Interviewer: The target is an excisionase-family DNA-binding protein from Sphingomonadaceae: MIRKVKSEASVYASTDMVVASPLAVRVPQAVAMLGISRSKLYEFIQSGEIEIVKIGRATLLPVDGLGRFLEKHRNIQNPDA

The starting nanobody, numbered sequentially, is: QVQLVESGGALVQPGGSLRLSCAASGFTISNGVLRWYRQAPGKEREWVAGMMDDESYTSYEDSVKGRFTISRDDARNTVYLQMNSLKPEDTAVYYCNVRSSGNYWGQGTQVTVSS

Structure prediction before any mutation:
Amino acid sequence: MIRKVKSEASVYASTDMVVASPLAVRVPQAVAMLGISRSKLYEFIQSGEIEIVKIGRATLLPVDGLGRFLEKHRNIQNPDA
Amino acid sequence: QVQLVESGGALVQPGGSLRLSCAASGFTISNGVLRWYRQAPGKEREWVAGMMDDESYTSYEDSVKGRFTISRDDARNTVYLQMNSLKPEDTAVYYCNVRSSGNYWGQGTQVTVSS
């Protein structure tokens, strides 16, 4: 009798979930993800507070860099009770 | 050989104007995010001005808005900072930065605003 073991990899291999886990995004998606204006995002890019990577003419924002940016601002706003 | 070289820093009187230049060689600025920073004595380096790689947006630190203008000349592969209505608090070493496939910095040019 062959026993099948369900793999967590098969759950993550669903084709519909591929777009939910990008390593980097372009500006329009970064705007949507952060919930700030495009002008404000450009200011953070230009000031260096938000990391970018250039590949040819493409401007990409690493998703972990967006996370670090948010975490920096969260720590200021959440004092211990 | 990759290089950014700033020039145009000088001693000027309050209310004066200067134009800084930042000439790039060994790479093109045309696809880069362009930035100017400055560092006053005893202070940390601060961002001053920036331009997106497609020229779609420029931005400035609050204390220089309306007085400074970032621009570029792709034919000369050069970034500029026009500085008007200069104040003693603008005294600093000014650094050019180009973020393209690499992250390139110049050596800086000294601006001194004093009577």
């Amino acid at each position: 009798m062959i026993r099948k073991v369900k793999s967590e990899a098969s759950v993550y291999a669903s084709t519909d979930m591929v777009v939910a886990s990008p390593l980097a995004v372009r500006v329009p998606q970064a705007v949507a993800m952060l919930g700030i204006s495009r002008s404000k995002l450009y200011e953070f890019i230009q000031s260096g507070e938000i990391e970018i990577v250039k590949i040819g003419r493409a401007t990409l924002l690493p998703v972990d860099g967006l996370g670090r940016f948010l975490e920096k601002h969260r720590n200021i706003q959440n004092p211990d009770a | 050989q990759v290089q950014l070289v700033e020039s145009g820093g000088a001693l000027v009187q309050p209310g004066g104007s200067l134009r800084l230049s930042c000439a790039a060689s060994g790479f093109t600025i045309s696809n880069g995010v362009l930035r100017w920073y400055r560092q006053a004595p005893g202070k940390e380096r601060e961002w001053v001005a920036g331009m997106m790689d497609d020229e779609s947006y420029t931005s400035y630190e609050d204390s220089v808005k309306g007085r400074f203008t970032i621009s570029r000349d792709d034919a000369r592969n050069t970034v500029y900072l026009q500085m008007n209505s200069l104040k003693p608090e603008d005294t600093a070493v000014y650094y050019c930065n180009v973020r393209s496939s690499g992250n390139y910095w110049g050596q800086g040019t000294q601006v001194t605003v004093s009577s």

How does it sit?

Designer: Binder Arg35, Trp47, Tyr57 and Ser59 hydrogen-bond to the target's Gln46, on a helix, while binder Asn31 and Asp53 reach the target's Lys54, on a strand. All structures here are modeled, so every effect on binding is a prediction.

Interviewer: The opening round puts serine in place of Asn31 and valine in place of Tyr57. What follows?

Designer: Asn31 touches target Lys54 and Arg57; Tyr57 touches target Ser39, Tyr42 and Gln46. The pair is predicted to be harmless, leaving the incumbent unchanged. Both keep their backbone hydrogen bonds and valine still meets target Tyr42, so the lost packing may be dispensable.

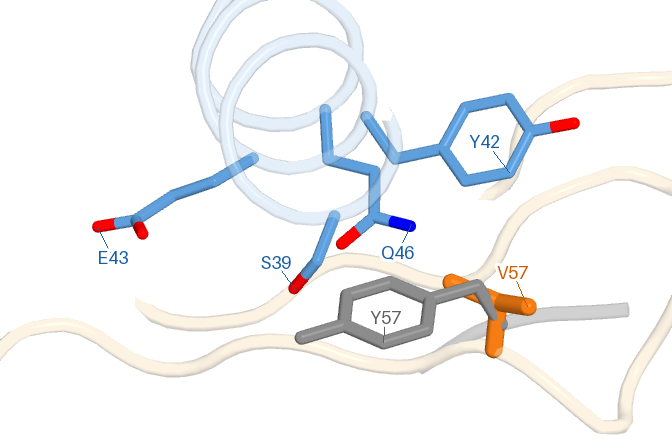
Valine (orange) in place of Tyr57 (gray), with target Ser39, Tyr42, Glu43 and Gln46 (blue). Dashes in these pictures mark polar contacts in a single prediction; the description keeps to bonds found in a majority of the models.

Interviewer: And serine in place of Asp53?

Designer: Asp53 salt-bridges target Lys54 and hydrogen-bonds to target Thr59. Serine is predicted to be harmful, and no reliable pose emerges. Short and neutral, it presumably cannot replace those links.

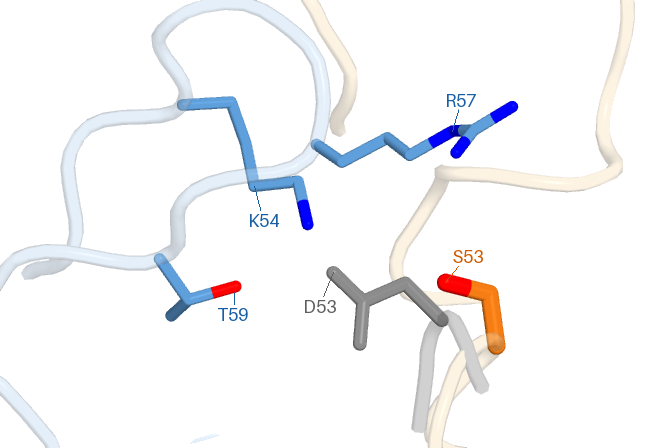
Serine in place of Asp53, with target Lys54, Arg57 and Thr59.

Interviewer: What about aspartate in place of Asn31, with asparagine in place of Asp53?

Designer: Both original residues bond to target Lys54. This is predicted to be tolerated, without displacing the incumbent. Asn53 bonds to the backbone of target Arg57, and Asp31 salt-bridges that arginine, perhaps offsetting the lost lysine bridge.

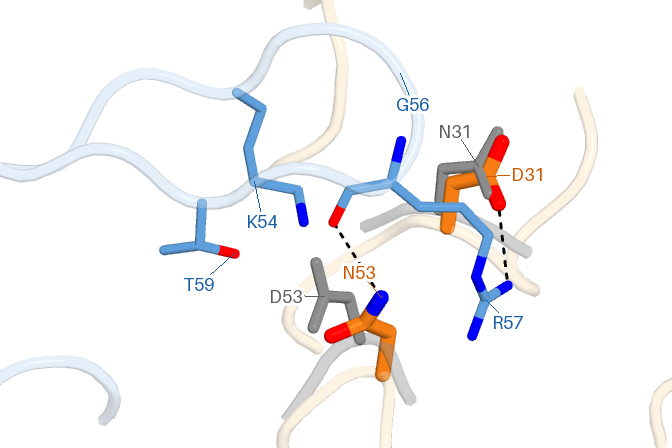
Aspartate in place of Asn31 and asparagine in place of Asp53, with target Lys54 and Arg57.

Interviewer: Aspartate in place of Asn31, lysine in place of Arg99 and alanine in place of Ser100?

Designer: Asn31 meets target Lys54 and Arg57, Arg99 bonds to target Ile52, and Ser100 grazes target Lys54. The trio is predicted to be helpful and becomes the incumbent. Lys99 still rests on target Ile52, but Asp31 and Ala100 make only glancing contact, leaving the gain unexplained.

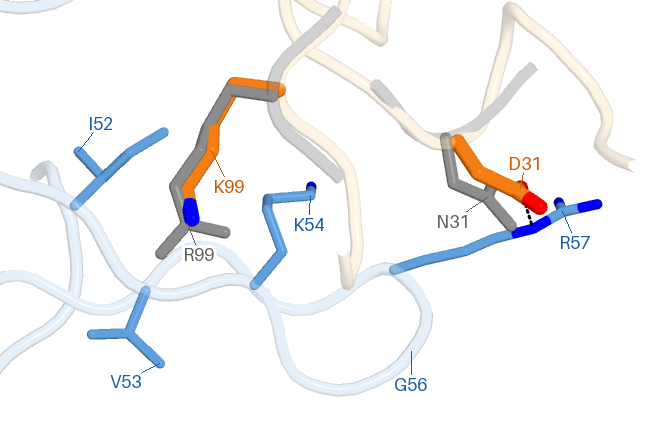
Aspartate in place of Asn31 and lysine in place of Arg99, with target Ile52, Lys54 and Arg57.

Interviewer: Isoleucine in place of Gly32, arginine in place of Gly50 and asparagine in place of Tyr57?

Designer: The glycines make little or no contact; Tyr57 lies against the target helix. Together these are predicted to be very damaging, with no dependable pose. Bulk at the glycine positions may cause crowding.

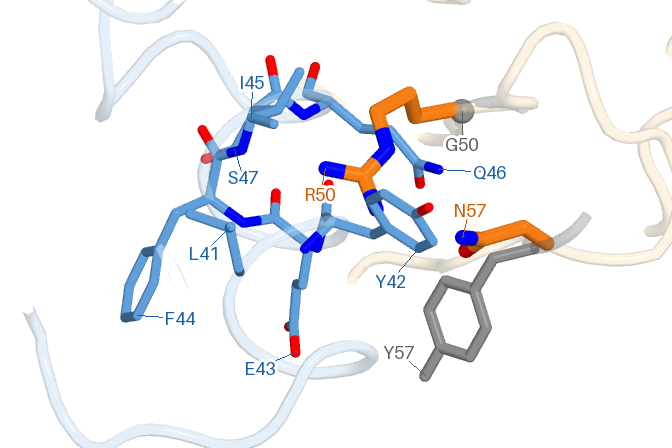
Asparagine in place of Tyr57 and arginine in place of Gly50, overlaid on the earlier pose near target Tyr42 and Gln46.

Interviewer: Arginine in place of Val33, alone?

Designer: Val33 nestles against target Ile45, Gln46 and Ile52. Arginine is predicted to be severely harmful. The model finds no convincing pose, probably because a long, charged side chain fits this largely hydrophobic patch poorly.

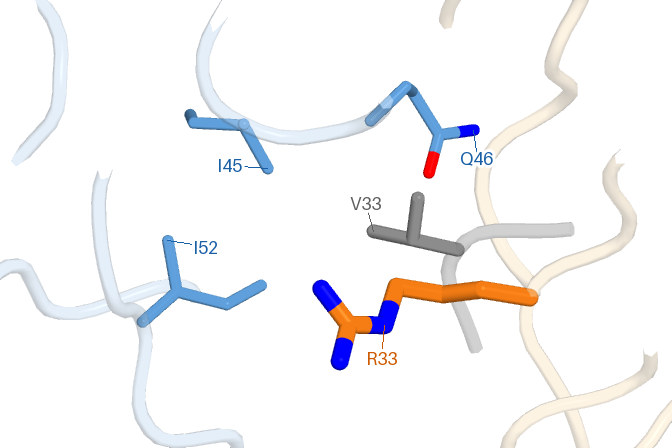
Arginine in place of Val33, with target Ile45, Gln46 and Ile52.

Interviewer: Leucine in place of Tyr57, aspartate in place of Ser59 and glycine in place of Ser101?

Designer: Tyr57 and Ser59 bond to target Gln46, Ser59 also touches target Glu43, and Ser101 brushes target Lys54. The set is predicted to be highly damaging, leaving the pose uncertain. Repulsion between aspartate and that glutamate may contribute.

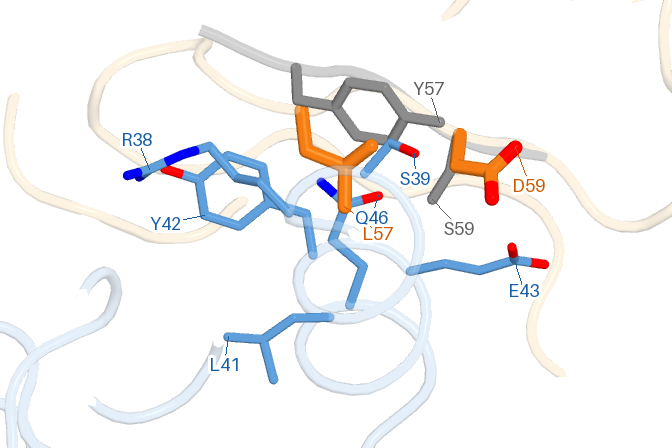
Leucine in place of Tyr57 and aspartate in place of Ser59, overlaid on the earlier pose near target Tyr42, Glu43 and Gln46.

Interviewer: How about arginine in place of Tyr57 and glutamine in place of Thr58?

Designer: Tyr57 contacts target Ser39, Tyr42 and Gln46; Thr58 skims that glutamine. This pair is predicted to be advantageous and is carried forward. Binder Arg57 lies on target Tyr42, Gln58 remains peripheral, and Asp31 gains a backbone bond to target Lys54. Arginine often pairs well with aromatic rings, though neither change is isolated.

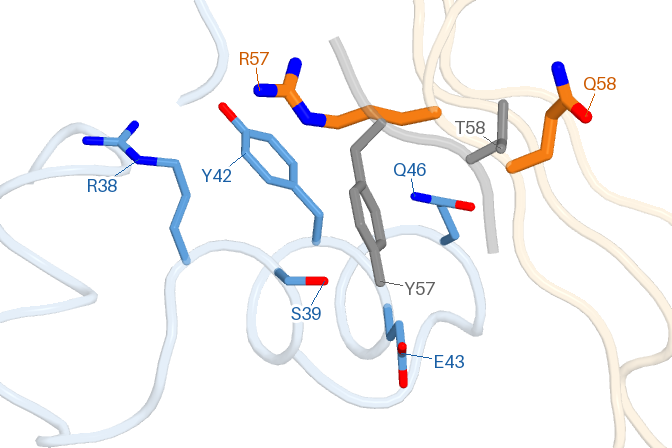
Arginine in place of Tyr57 and glutamine in place of Thr58, with target Tyr42, Glu43 and Gln46.

Interviewer: Arginine in place of Met52 and asparagine in place of Ser59?

Designer: Met52 fits against target Tyr42, Ile45 and Gln46, and Ser59 bonds twice to that glutamine. Replacing both is predicted to be very harmful, with no trustworthy pose. Burying a charge where methionine sat could be responsible.

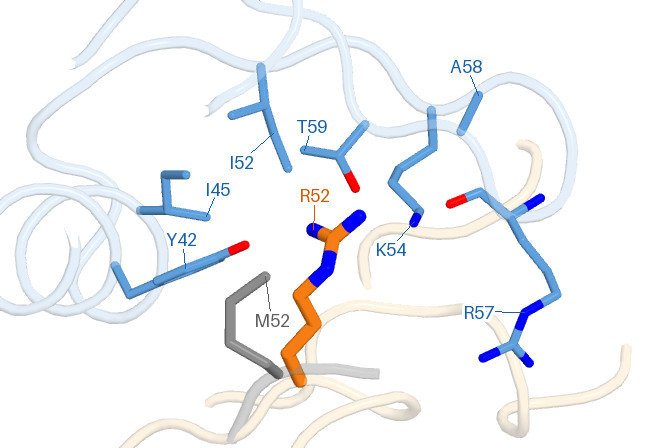
Arginine in place of Met52, overlaid on the earlier pose near target Tyr42, Ile45 and Ile52.

Interviewer: Alanine in place of Ser30 and aspartate in place of Ser59?

Designer: Ser30 has no stable contact, while Ser59 holds target Gln46. The combination is predicted to be damaging. Asp59 keeps both bonds but sits close to target Glu43, so like charges probably outweigh the contacts gained elsewhere.

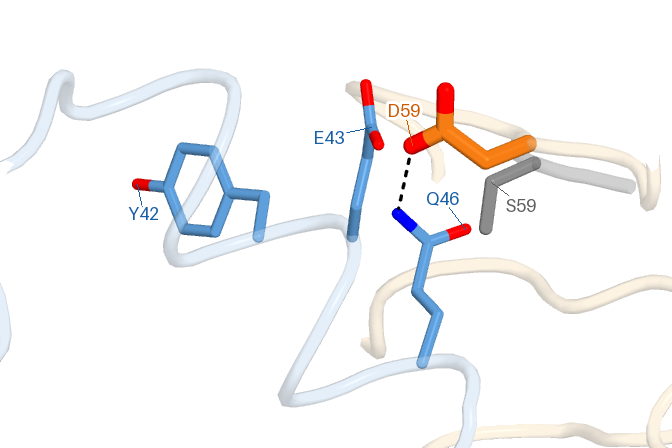
Aspartate in place of Ser59, with target Tyr42, Glu43 and Gln46.

Interviewer: Glutamate in place of Asp53?

Designer: Asp53 salt-bridges target Lys54. Glutamate is predicted to be helpful, giving a new incumbent. It keeps the bridge and adds packing and a backbone bond with target Arg57, which binder Ser30 now bonds to as well. The extra reach seems to pay, although binder Arg72 comes near that same positive charge.

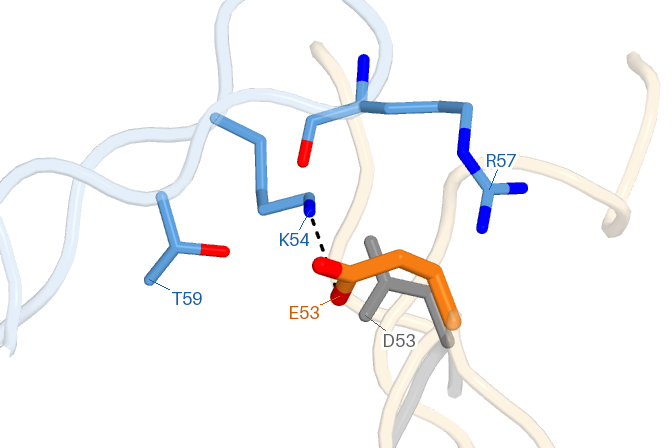
Glutamate in place of Asp53, with target Lys54, Arg57 and Thr59.

Interviewer: Glycine in place of Lys99?

Designer: Lys99 leans on target Ile52. Removing its side chain is predicted to be harmful. Glycine only grazes target Lys54, and Glu53 loses its bond to target Arg57. Although Val33 picks up target Ile52, a long side chain at 99 probably steadies this edge.

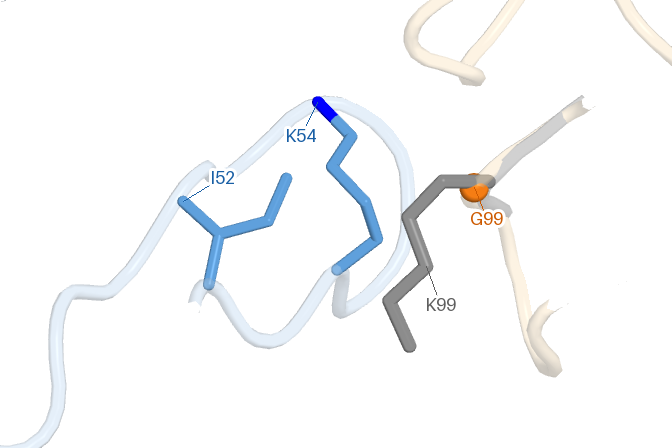
Glycine in place of Lys99, with target Ile52 and Lys54.

Interviewer: Serine in place of Asp31, arginine in place of Glu53 and tyrosine in place of Arg57?

Designer: Both acids engage target Lys54 and Arg57; binder Arg57 meets target Tyr42 and Gln46. This round is predicted to be severely damaging, and no credible pose appears. A positive residue at 53 likely repels the target's basic patch.

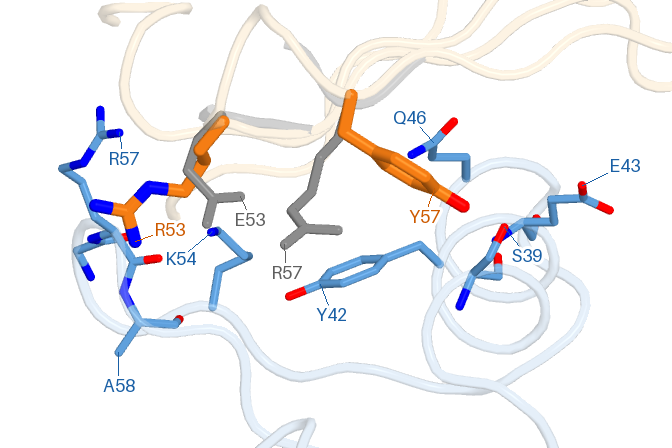
Tyrosine in place of Arg57 and arginine in place of Glu53, overlaid on the earlier pose near target Tyr42, Lys54 and Arg57.

Interviewer: Phenylalanine in place of Glu55 and glycine in place of Ser56?

Designer: Neither original touches the target consistently. The pair is predicted to be harmful. The replacements make no lasting contact either, but Glu53 lets go of target Arg57, suggesting an indirect effect through CDR2's shape.

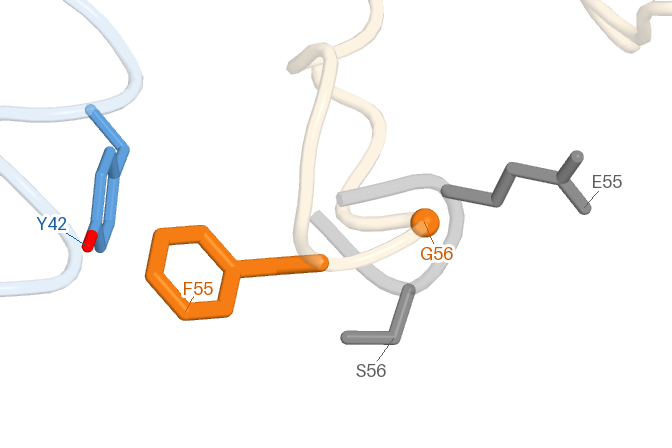
Phenylalanine in place of Glu55 and glycine in place of Ser56, with the old binder overlaid on the new pose near target Tyr42.

Interviewer: Lysine in place of Arg35, tyrosine in place of Arg57 and isoleucine in place of Ala100?

Designer: Arg35 bonds to the backbone of target Ile45 and Gln46, binder Arg57 meets target Tyr42 and Gln46, and Ala100 skims target Lys54. These changes are predicted to be strongly damaging. Tyr57 keeps those contacts and Ile100 stays marginal, but Lys35 loses the backbone bonds and Glu53 releases target Arg57. Arginine's forked tip may be needed to hold the helix end.

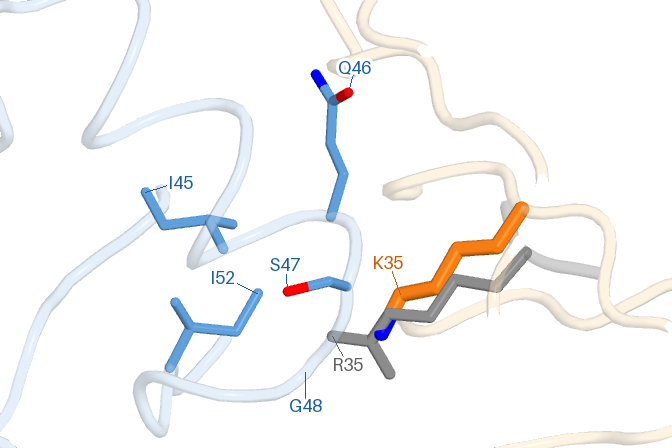
Lysine in place of Arg35, with target Ile45, Gln46 and Ser47.

Interviewer: Serine in place of Val33 and glycine in place of Arg35?

Designer: Both originals press on target Gln46, with Arg35 also bonding to the helix backbone. Shrinking them is predicted to be very harmful. No settled pose remains, plausibly because packing and hydrogen bonds vanish together.

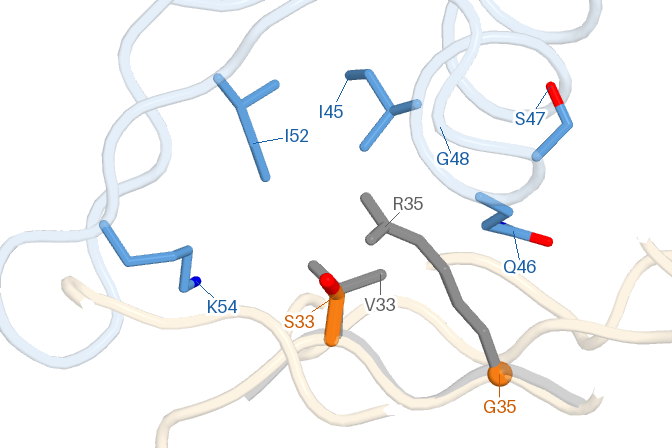
Glycine in place of Arg35 and serine in place of Val33, overlaid on the earlier pose near target Ile45, Gln46 and Ile52.

Interviewer: Arginine in place of Ser30 and leucine in place of Gly32?

Designer: Ser30's backbone bonds to target Arg57; Gly32 brushes target Lys54. The pair is predicted to be highly damaging. Leu32 rests on that lysine, but Arg30 makes no stable contact, and Asp31 and Glu53 lose contacts with the target loop. The added bulk may displace CDR1.

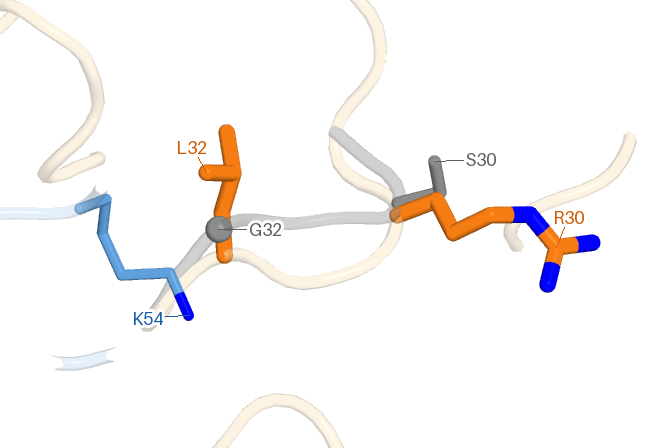
Leucine in place of Gly32 and arginine in place of Ser30, with target Lys54.

Interviewer: Histidine in place of Arg35, asparagine in place of Arg57 and tyrosine in place of Ser59?

Designer: All three originals hydrogen-bond to target Gln46. Exchanging them is predicted to be severely harmful, with no reliable pose. Disturbing that whole network is the likely cause.

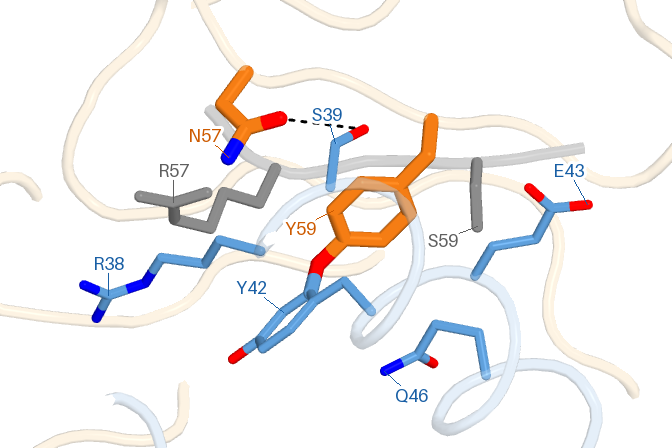
Tyrosine in place of Ser59 and asparagine in place of Arg57, with target Tyr42, Glu43 and Gln46.

Interviewer: Which design comes out best?

Designer: The incumbent carrying Asp31, Glu53, Arg57, Gln58, Lys99 and Ala100 is predicted to bind far better than the start, with a confidently modeled interface: QVQLVESGGALVQPGGSLRLSCAASGFTISDGVLRWYRQAPGKEREWVAGMMEDESRQSYEDSVKGRFTISRDDARNTVYLQMNSLKPEDTAVYYCNVKASGNYWGQGTQVTVSS

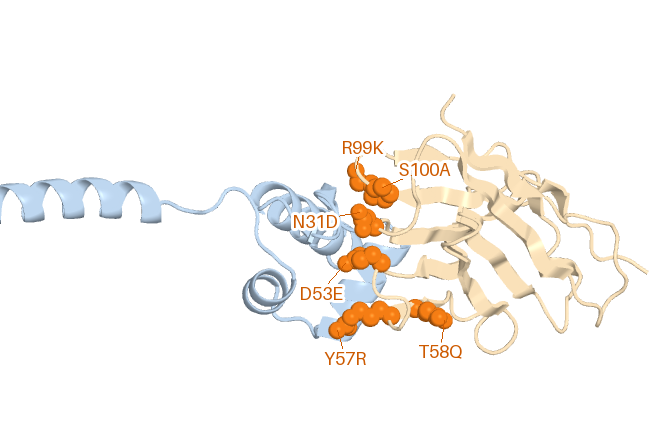
The final complex, with the target pale blue, the binder pale orange and changed side chains as orange spheres.

Interviewer: What does this target want from a binder?

Designer: The predictions favor surrounding target Gln46 with hydrogen bonds from binder Arg35, Trp47 and a small, neutral Ser59, with binder Tyr37 holding the neighboring backbone. They favor hydrophobic side chains at binder 33 and 52, a long one at 99 against target Ile52, and packing on target Tyr42 from binder 57, where arginine serves. Facing target Lys54 and Arg57, they favor acidic residues, particularly glutamate at binder 53.

They disfavor arginine at binder 33 and negative charge near target Glu43. On evidence from combined changes only, they also disfavor replacing binder Arg35, positive charge at binder 52 or 53, and bulk at binder Gly32 or Gly50.